# Designing a minibinder against an alpha/beta fold hydrolase from Enterobacterales

The target is an alpha/beta fold hydrolase from Enterobacterales, and the sequence shown may be one domain of it.

Target sequence: MNLDYQLDGPDDAPVIVLSNSLGTTRAMWQPQIEALTAHFRVLRYDTHGHGKTTKNGKVTLAQLGEDVIALLDHLNIDRAWFCGISMGGLTGLWLGRFARGRFHGLAVANT

Starting binder sequence: MLVEITFIGLDPDDPDYPYDFDSPPHIERLEARNLEEARELMVRILIRGAKEHEERRRRRREQ

Here is the predicted structure of the unmutated complex.
Amino acid sequence: MNLDYQLDGPDDAPVIVLSNSLGTTRAMWQPQIEALTAHFRVLRYDTHGHGKTTKNGKVTLAQLGEDVIALLDHLNIDRAWFCGISMGGLTGLWLGRFARGRFHGLAVANT
Amino acid sequence: MLVEITFIGLDPDDPDYPYDFDSPPHIERLEARNLEEARELMVRILIRGAKEHEERRRRRREQ
Repeated sequence: MNLDYQLDGPDDAPVIVLSNSLGTTRAMWQPQIEALTAHFRVLRYDTHGHGKTTKNGKVTLAQLGEDVIALLDHLNIDRAWFCGISMGGLTGLWLGRFARGRFHGLAVANT
Repeated sequence: MLVEITFIGLDPDDPDYPYDFDSPPHIERLEARNLEEARELMVRILIRGAKEHEERRRRRREQ
């Protein structure tokens, strides 16, 4: 697995994937974890070239999206919710267009 | 600051939250004081929407 990730919350709850903005790690979501884990199993990961995830040369939107799909496959998650900001939001738009069957829905923002 | 959040529903089996690629997404515009508050508002709205979706899906399975 090329992505470093963590799971929080109940094992039997619906999964939500949190994707961070440029220049940040999955820690940016820490203040929201308590509220989210009341309802979801929360999957956070470090995007390509950030945090504990290693760089592999230049990064494309397709690679960012495919990394999320590979993570879901690795964890045997068939469908999840997705929440992304900035770069994570662009990742979400790619996922909605090219991998829609893997998600119940997406929330994307560009701040 | 103005925050614009786009919600895209992708569950073809949800009759109360249908989406296909020709349907416009739901967009909410919010004012936030800083980026931390923007994330809090985004997550609050997402939790509400996802909870409603999961409740509808649960009800369908119980029928």

The structures and binding outcomes here are all computed: presumably reasonable guesses from a structure prediction model, not measured results.

## T6I, L10V and D20F

The first candidate changes three binder residues. Thr6, on the first strand, pairs backbone to backbone with the target's Val108. Leu10, in the loop that follows, lies against the target's Arg100, Phe103, Gly105 and Leu106. Asp20, in a later loop, only comes near Arg100. Are the mutations predicted to be beneficial, detrimental or neutral?

Neutral, by prediction, so the baseline stays as it is. Ile6 keeps the backbone pairing, Val10 keeps most of its nonpolar contacts, and Phe20 finds no steady partner. The likely reason is that swapping Leu for Val preserves the greasy character of position 10.

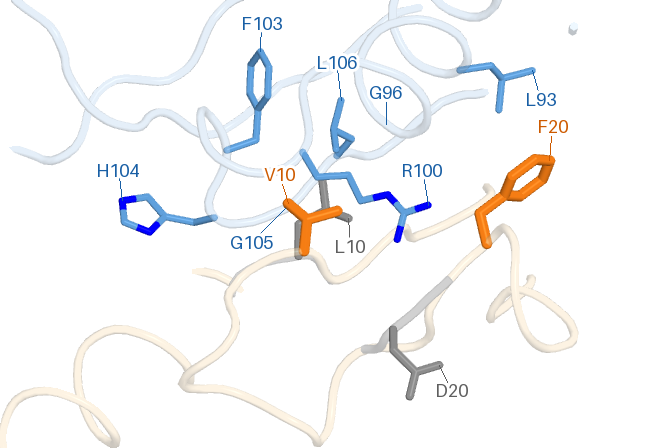
Close-up of L10V and D20F, with old side chains gray, new ones orange and target residues, including Arg100, Phe103 and Leu106, blue. These views use one predicted model apiece and draw its polar contacts as dashes; some don't hold up in repeat predictions, and the text doesn't count them.

## G49K

Gly49 sits on the binder's long helix and has no steady contact with the target. Would G49K be expected to raise or lower binding?

Raise it, most likely, and Lys49 joins the baseline. Yet the new side chain merely approaches the target's Trp81. Elsewhere, the binder's Phe7 gains contact with the target's Gly105 and Leu106, and its Tyr17 hydrogen-bonds to Arg100. These contacts don't clearly explain the predicted gain.

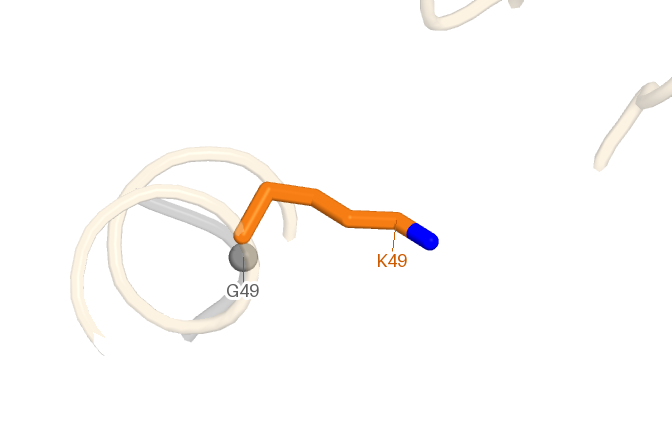
Close-up of G49K, where no target residue is close enough to be drawn.

## I5K, F7I and I47W

On the binder's first strand, Ile5 sits near the target's Val108 and Ala109, while Phe7 covers Trp81, Gly105, Leu106 and Ala107. On the helix, Ile47 touches the target's Leu36 and His39. What is the predicted outcome of changing all three?

A reduction, so the baseline stays. Ile7 keeps only Ala107, and Trp47 trades Leu36 for Phe40. Lys5 stays near the same two residues. A plausible cost is the lost aromatic surface at position 7, but the three mutations can't be separated.

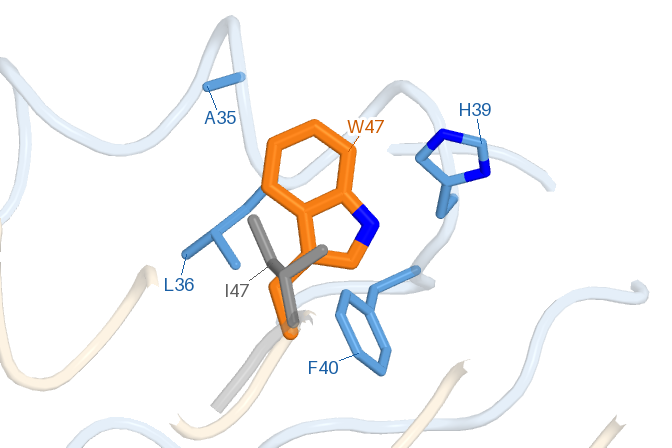
Close-up of I47W, with the target's Ala35, Leu36, His39 and Phe40.

## R39Y

Arg39, on the binder's helix, uses its side chain to hydrogen-bond to the backbone of the target's Met28, and it also rests on Met28 and Trp29. Is R39Y predicted to be beneficial, detrimental or neutral?

Detrimental, the model predicts, and Arg39 stays. Tyr39 touches Met28 and Ile85 but loses the hydrogen bond and Trp29. The binder's Phe7 also lets go of Trp81, Gly105 and Leu106. With only one mutation made, the predicted drop belongs to it, and the lost hydrogen bond is a likely part of the reason.

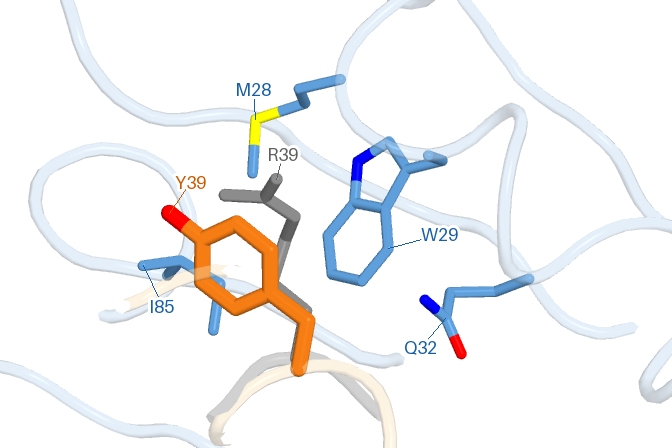
Close-up of R39Y, with the target's Met28, Trp29, Gln32 and Ile85.

## F7L, Y17E and L46N

Phe7 covers the target's Trp81, Gly105, Leu106 and Ala107. Tyr17, in a binder loop, hydrogen-bonds to Arg100. Leu46, on the helix, touches Ile16, Trp81, Cys83 and Ala107. Relative to the baseline, would this trio be expected to raise or lower binding?

Lower it, most likely; none of the three is kept. Leu7 retains only Ala107, Glu17 has no steady contact, and Asn46 holds on to just Ile16 and Cys83. Placing polar Asn in a mostly nonpolar patch probably hurts, though the blame can't be divided.

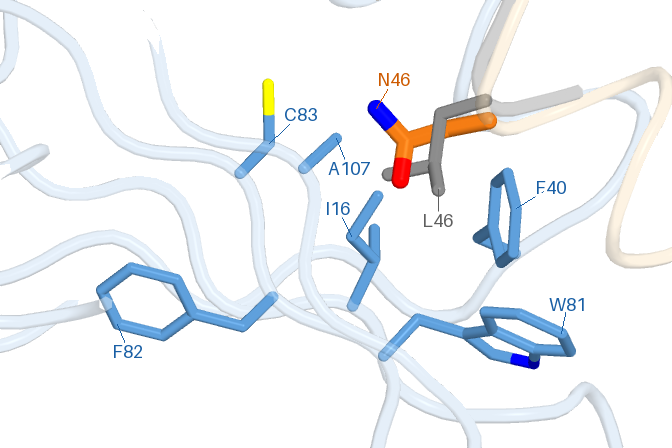
Close-up of L46N, with target residues including Ile16, Trp81, Cys83 and Ala107.

## G9L and D13E

Gly9, at the end of the binder's first strand, sits near the target's His104 and Gly105. Asp13, in the next loop, has no steady contact. What is the predicted outcome of G9L with D13E?

An improvement, and both mutations enter the baseline. The contacts offer little explanation: Leu9 only comes near His104, and Glu13 still touches nothing steadily. Farther off, the binder's Arg39 gains Gln32 and Ile85, while Phe7 loses Trp81, Gly105 and Leu106.

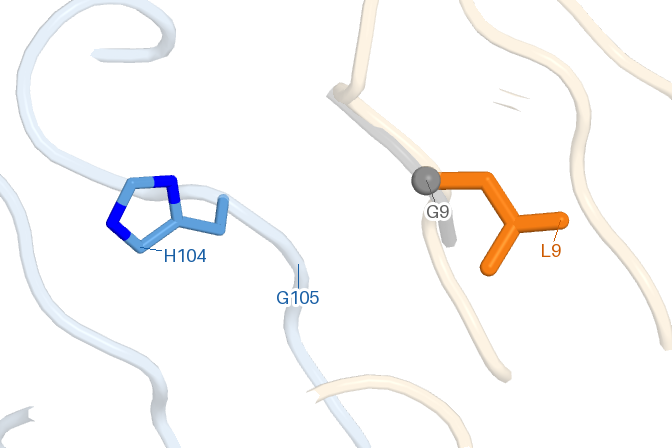
Close-up of G9L, with the target's His104 and Gly105.

## E40R, I45L and R57M

All three positions are on the binder's helix. Glu40 lies near the target's Gln32, while Ile45 and Arg57 have no steady contact. Are these mutations predicted to be beneficial, detrimental or neutral?

Beneficial, by prediction, and all three are carried forward. Arg40 still lies near Gln32, and neither Leu45 nor Met57 reaches the target. The binder's Phe7 regains Trp81, Gly105 and Leu106, but nothing shows which mutation, if any, is responsible.

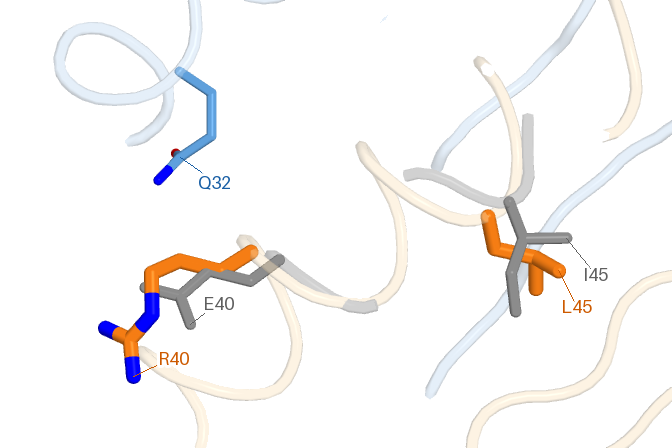
Close-up of E40R and I45L, with the target's Gln32.

## L10F, D11N and K51R

Leu10 now touches the target's Gly96, Arg100, Phe103, Gly105 and Leu106. Beside it, Asp11 forms a salt bridge with Arg79 and hydrogen-bonds to His104. Lys51, on the helix, touches His39. Would changing all three be expected to raise or lower binding?

Lower it, most likely, so the baseline stands. Phe10 keeps every contact Leu10 had, and Arg51 keeps His39. Asn11, however, loses all steady contact. The missing negative charge opposite Arg79 is the likeliest cost, although the mutations were made together.

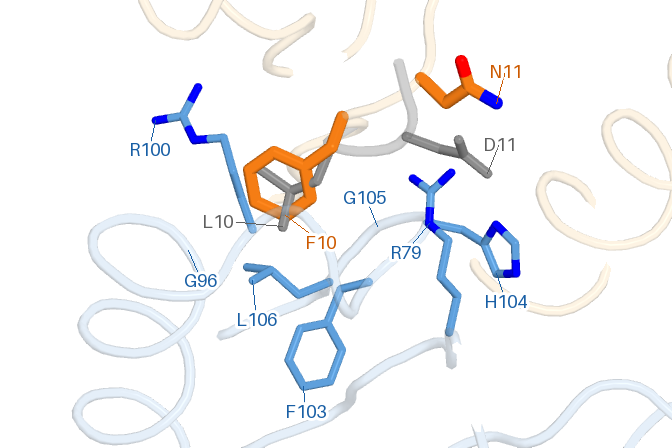
Close-up of L10F and D11N, with target residues including Arg79, Arg100, Phe103 and His104.

## V43H, L46R and K49L

On the binder's helix, Val43 touches the target's Gln32 and Leu36, Leu46 fills in against Ile16, Cys83 and Ala107, and Lys49 rests on Trp81. What is the predicted outcome of replacing all three?

A large reduction; the baseline is unchanged. The model can't place this binder with confidence, so its new contacts can't be read. One plausible cause is Arg46, which brings a charge to a nonpolar patch, but the other two mutations may contribute.

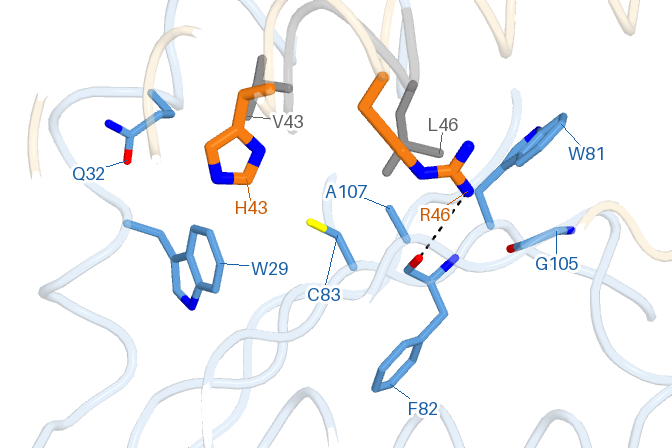
Close-up of V43H and L46R, with target residues including Gln32, Cys83 and Ala107.

## I5R, P12K and E54N

Ile5 lies near the target's Val108 and Ala109, Pro12 near Arg79, and Glu54, far along the helix, near Pro14. Is this set predicted to be beneficial, detrimental or neutral?

Strongly detrimental, the model predicts, and none of it is kept. Arg5 remains near Val108 and Ala109, while Lys12 and Asn54 have no steady contact. The binder's Thr6 loses its backbone pairing with Val108, and Phe7 loses Trp81 and Gly105. A charge beside nonpolar residues at position 5 may be involved, but the set doesn't isolate it.

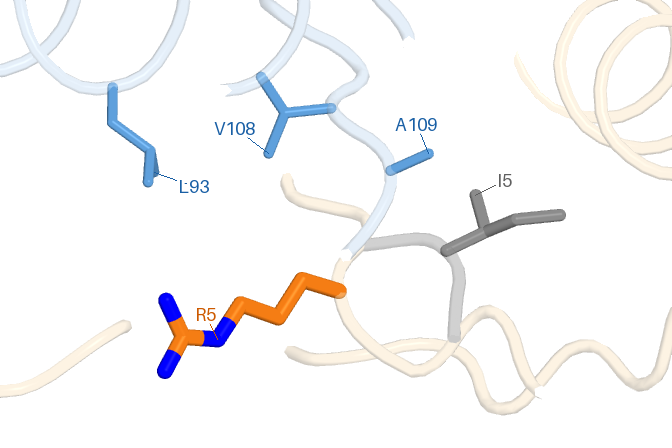
Close-up of I5R, with the target's Leu93, Val108 and Ala109.

## L10S

Leu10 touches the target's Gly96, Arg100, Phe103, Gly105 and Leu106, and its backbone pairs with His104. Relative to the baseline, would L10S be expected to raise or lower binding?

Lower it, most likely, so Leu10 stays. Ser10 keeps the backbone pairing, and its side chain hydrogen-bonds to the backbone of Arg100 and Phe103. It loses Gly96, Gly105 and Leu106, however. Here the mutation stands alone, and the new hydrogen bonds apparently don't repay the lost nonpolar contact.

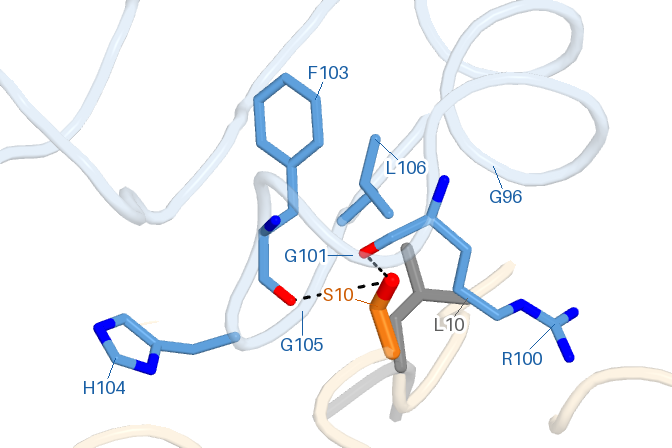
Close-up of L10S, with target residues including Arg100, Phe103 and Leu106.

## M1G, V3I and A50K

Met1 has no steady contact. Val3, on the binder's first strand, touches the target's Thr111. Ala50, on the helix, touches Phe40 and Trp81. What is the predicted outcome of this combination?

An improvement, and all three mutations join the baseline. Lys50 reaches Pro14, His39, Phe40 and Trp81, and its side chain hydrogen-bonds to the backbone of His39. Ile3 moves to Asn110, and Gly1 touches nothing steadily. Lys50's wider reach is the likeliest contributor, though not an isolated one.

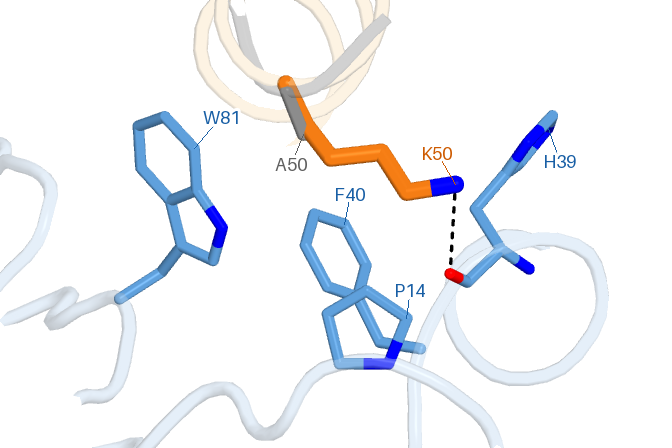
Close-up of A50K, with the target's Pro14, His39, Phe40 and Trp81.

## I5T, F7Y and K50Y

Ile5 sits near the target's Val108 and Ala109. Phe7 covers Trp81, Gly105 and Leu106. Lys50 touches Pro14, His39, Phe40 and Trp81, with a hydrogen bond to the backbone of His39. Are these mutations predicted to be beneficial, detrimental or neutral?

Detrimental by a wide margin, according to the prediction, so the baseline remains. All three new residues keep their neighbors, but Tyr50 loses the hydrogen bond. That may contribute, yet the contacts don't fully explain so large a drop.

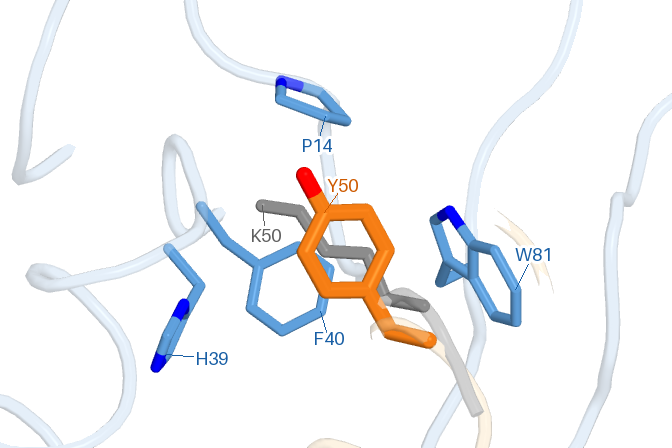
Close-up of K50Y, with the target's Pro14, His39, Phe40 and Trp81.

## E4G

Glu4, on the binder's first strand, lies near the target's Val108, Ala109 and Asn110 without firm contact. Would E4G be expected to raise or lower binding?

Neither; it would likely leave binding about the same, and Glu4 stays. Gly4 has the same loose neighbors, which suggests the Glu side chain contributes little. The hydrogen bond from the binder's Tyr17 to Arg100 disappears, with no clear penalty.

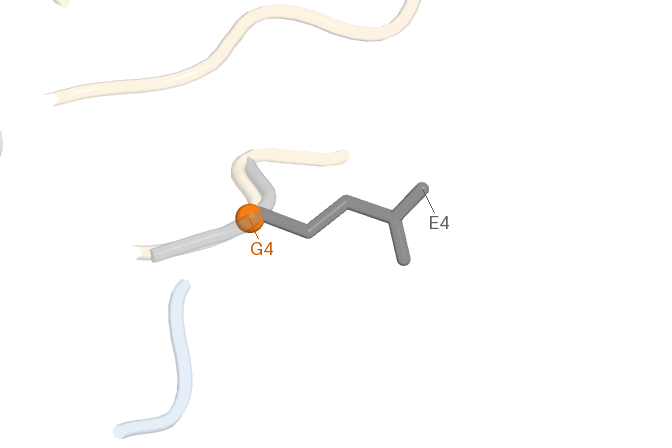
Close-up of E4G, where no target residue is close enough to be drawn.

## I3H, D11W and V43I

Ile3 touches the target's Asn110. Asp11 forms its salt bridge with Arg79 and hydrogen-bonds to His104. Val43 touches Gln32 and Leu36. What is the predicted outcome of changing all three?

A large reduction, and the baseline holds. The whole binder shifts on the target. Trp11 lands on Trp81 and Gly105, His3 loses steady contact, and Ile43 keeps its partners while adding Trp29. Losing the charge pair with Arg79 is a likely factor, though not a proven one.

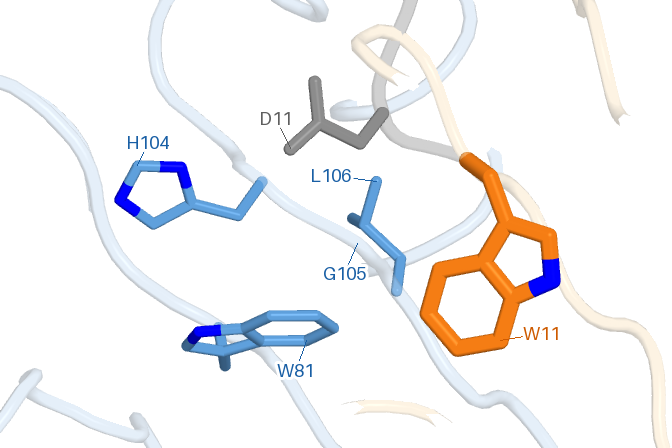
Close-up of D11W, the old binder laid onto the new pose, with the target's Trp81, His104, Gly105 and Leu106.

## I5V, E13R and E54F

Ile5 is near the target's Val108 and Ala109, Glu13 near Arg79, and Glu54 near Pro14. Is the trio predicted to be beneficial, detrimental or neutral?

Neutral, by prediction, so the baseline doesn't change. Val5 stays where Ile5 was. Phe54 gains Pro14, Trp81 and His104, while Arg13 rests against Arg79, a meeting of like charges. That repulsion may offset the new aromatic contact, but the trio can't settle it.

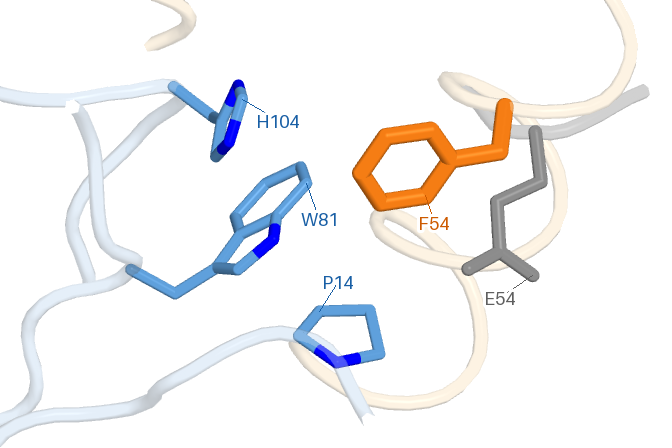
Close-up of E54F, with the target's Pro14, Trp81 and His104.

## D11S and R39Q

Asp11 pairs with the target's Arg79 and His104. Arg39 hydrogen-bonds to the backbone of Met28 and touches Met28, Trp29 and Ile85. Relative to the baseline, would this pair be expected to raise or lower binding?

Lower it, most likely; both original residues stay. Gln39 keeps the hydrogen bond and most of its neighbors, but Ser11 only comes near Phe103 and His104. The lost salt bridge is the more visible damage, although the two mutations aren't separated.

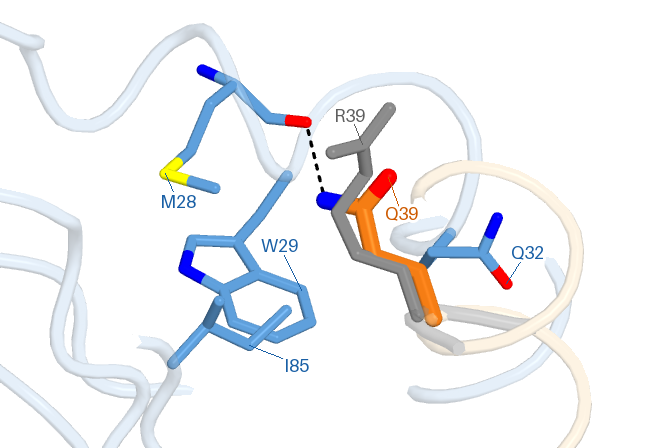
Close-up of R39Q, with the target's Met28, Trp29, Gln32 and Ile85.

## Y17F

Tyr17, in a binder loop, hydrogen-bonds to the target's Arg100. What is the predicted outcome of Y17F?

No meaningful shift, so Tyr17 stays. Phe17 has no steady contact with the target. Since this mutation is alone, the hydrogen bond to Arg100 seems to be worth little in the model.

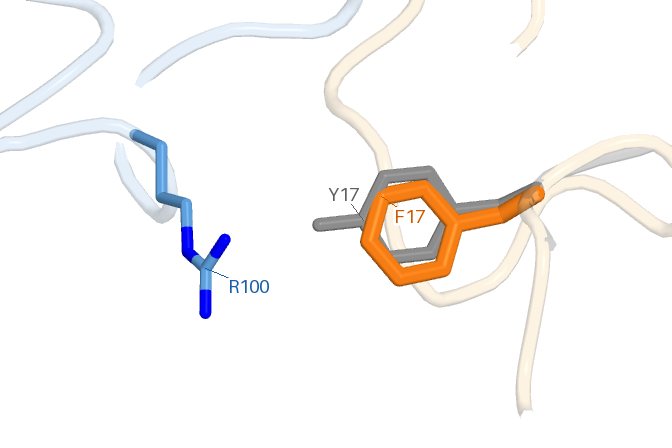
Close-up of Y17F, with the target's Arg100.

## The best design

The overall best is the baseline set by M1G, V3I and A50K, which also carries G49K, G9L, D13E, E40R, I45L and R57M. It is predicted to bind far better than the starting design.

Final binder sequence: GLIEITFILLDPEDPDYPYDFDSPPHIERLEARNLEEARRLMVRLLIRKKKEHEERMRRRREQ

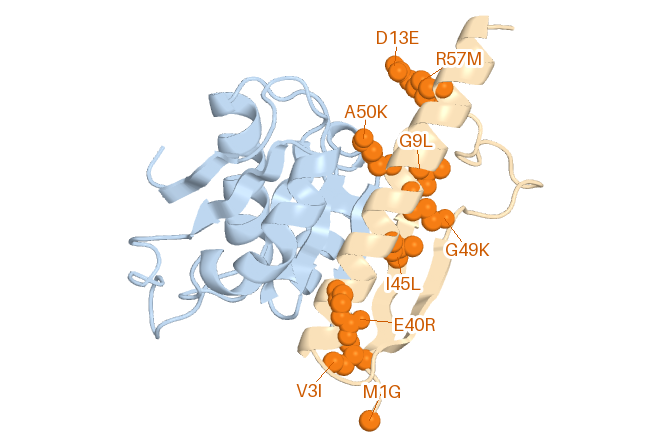
The whole final complex, with the target pale blue, the binder pale orange and the side chains that differ from the start shown as orange spheres.

## What this target wants from a binder

The predictions favor a nonpolar side chain at position 10, against the target's Phe103 and Leu106: Ser alone is worse, while Val passes in a neutral set. They favor Asp at position 11, facing Arg79. Asn, Ser and Trp all appear there in weaker candidates, though never alone. At position 39, Arg suits the Met28 backbone and Trp29; Tyr alone is worse, and Gln falls in a losing pair.

Phe at 7 and Leu at 46 suit the nonpolar surface around Trp81, Cys83 and Ala107, and every replacement tried at either sits in a losing set. At position 5, Val is tolerated, while Lys, Arg and Thr appear only in losing sets. On the helix, Lys is favored at 49 by itself and at 50 as part of a set.

The predictions advise against placing charge or polarity at position 46, against the nonpolar patch, or giving up Asp11's charge. Positions 4 and 17 look more forgiving, since E4G and Y17F are each neutral alone. Finally, be wary of judging by contacts alone: some predicted gains come from residues that hardly meet the target, and added contacts don't always help.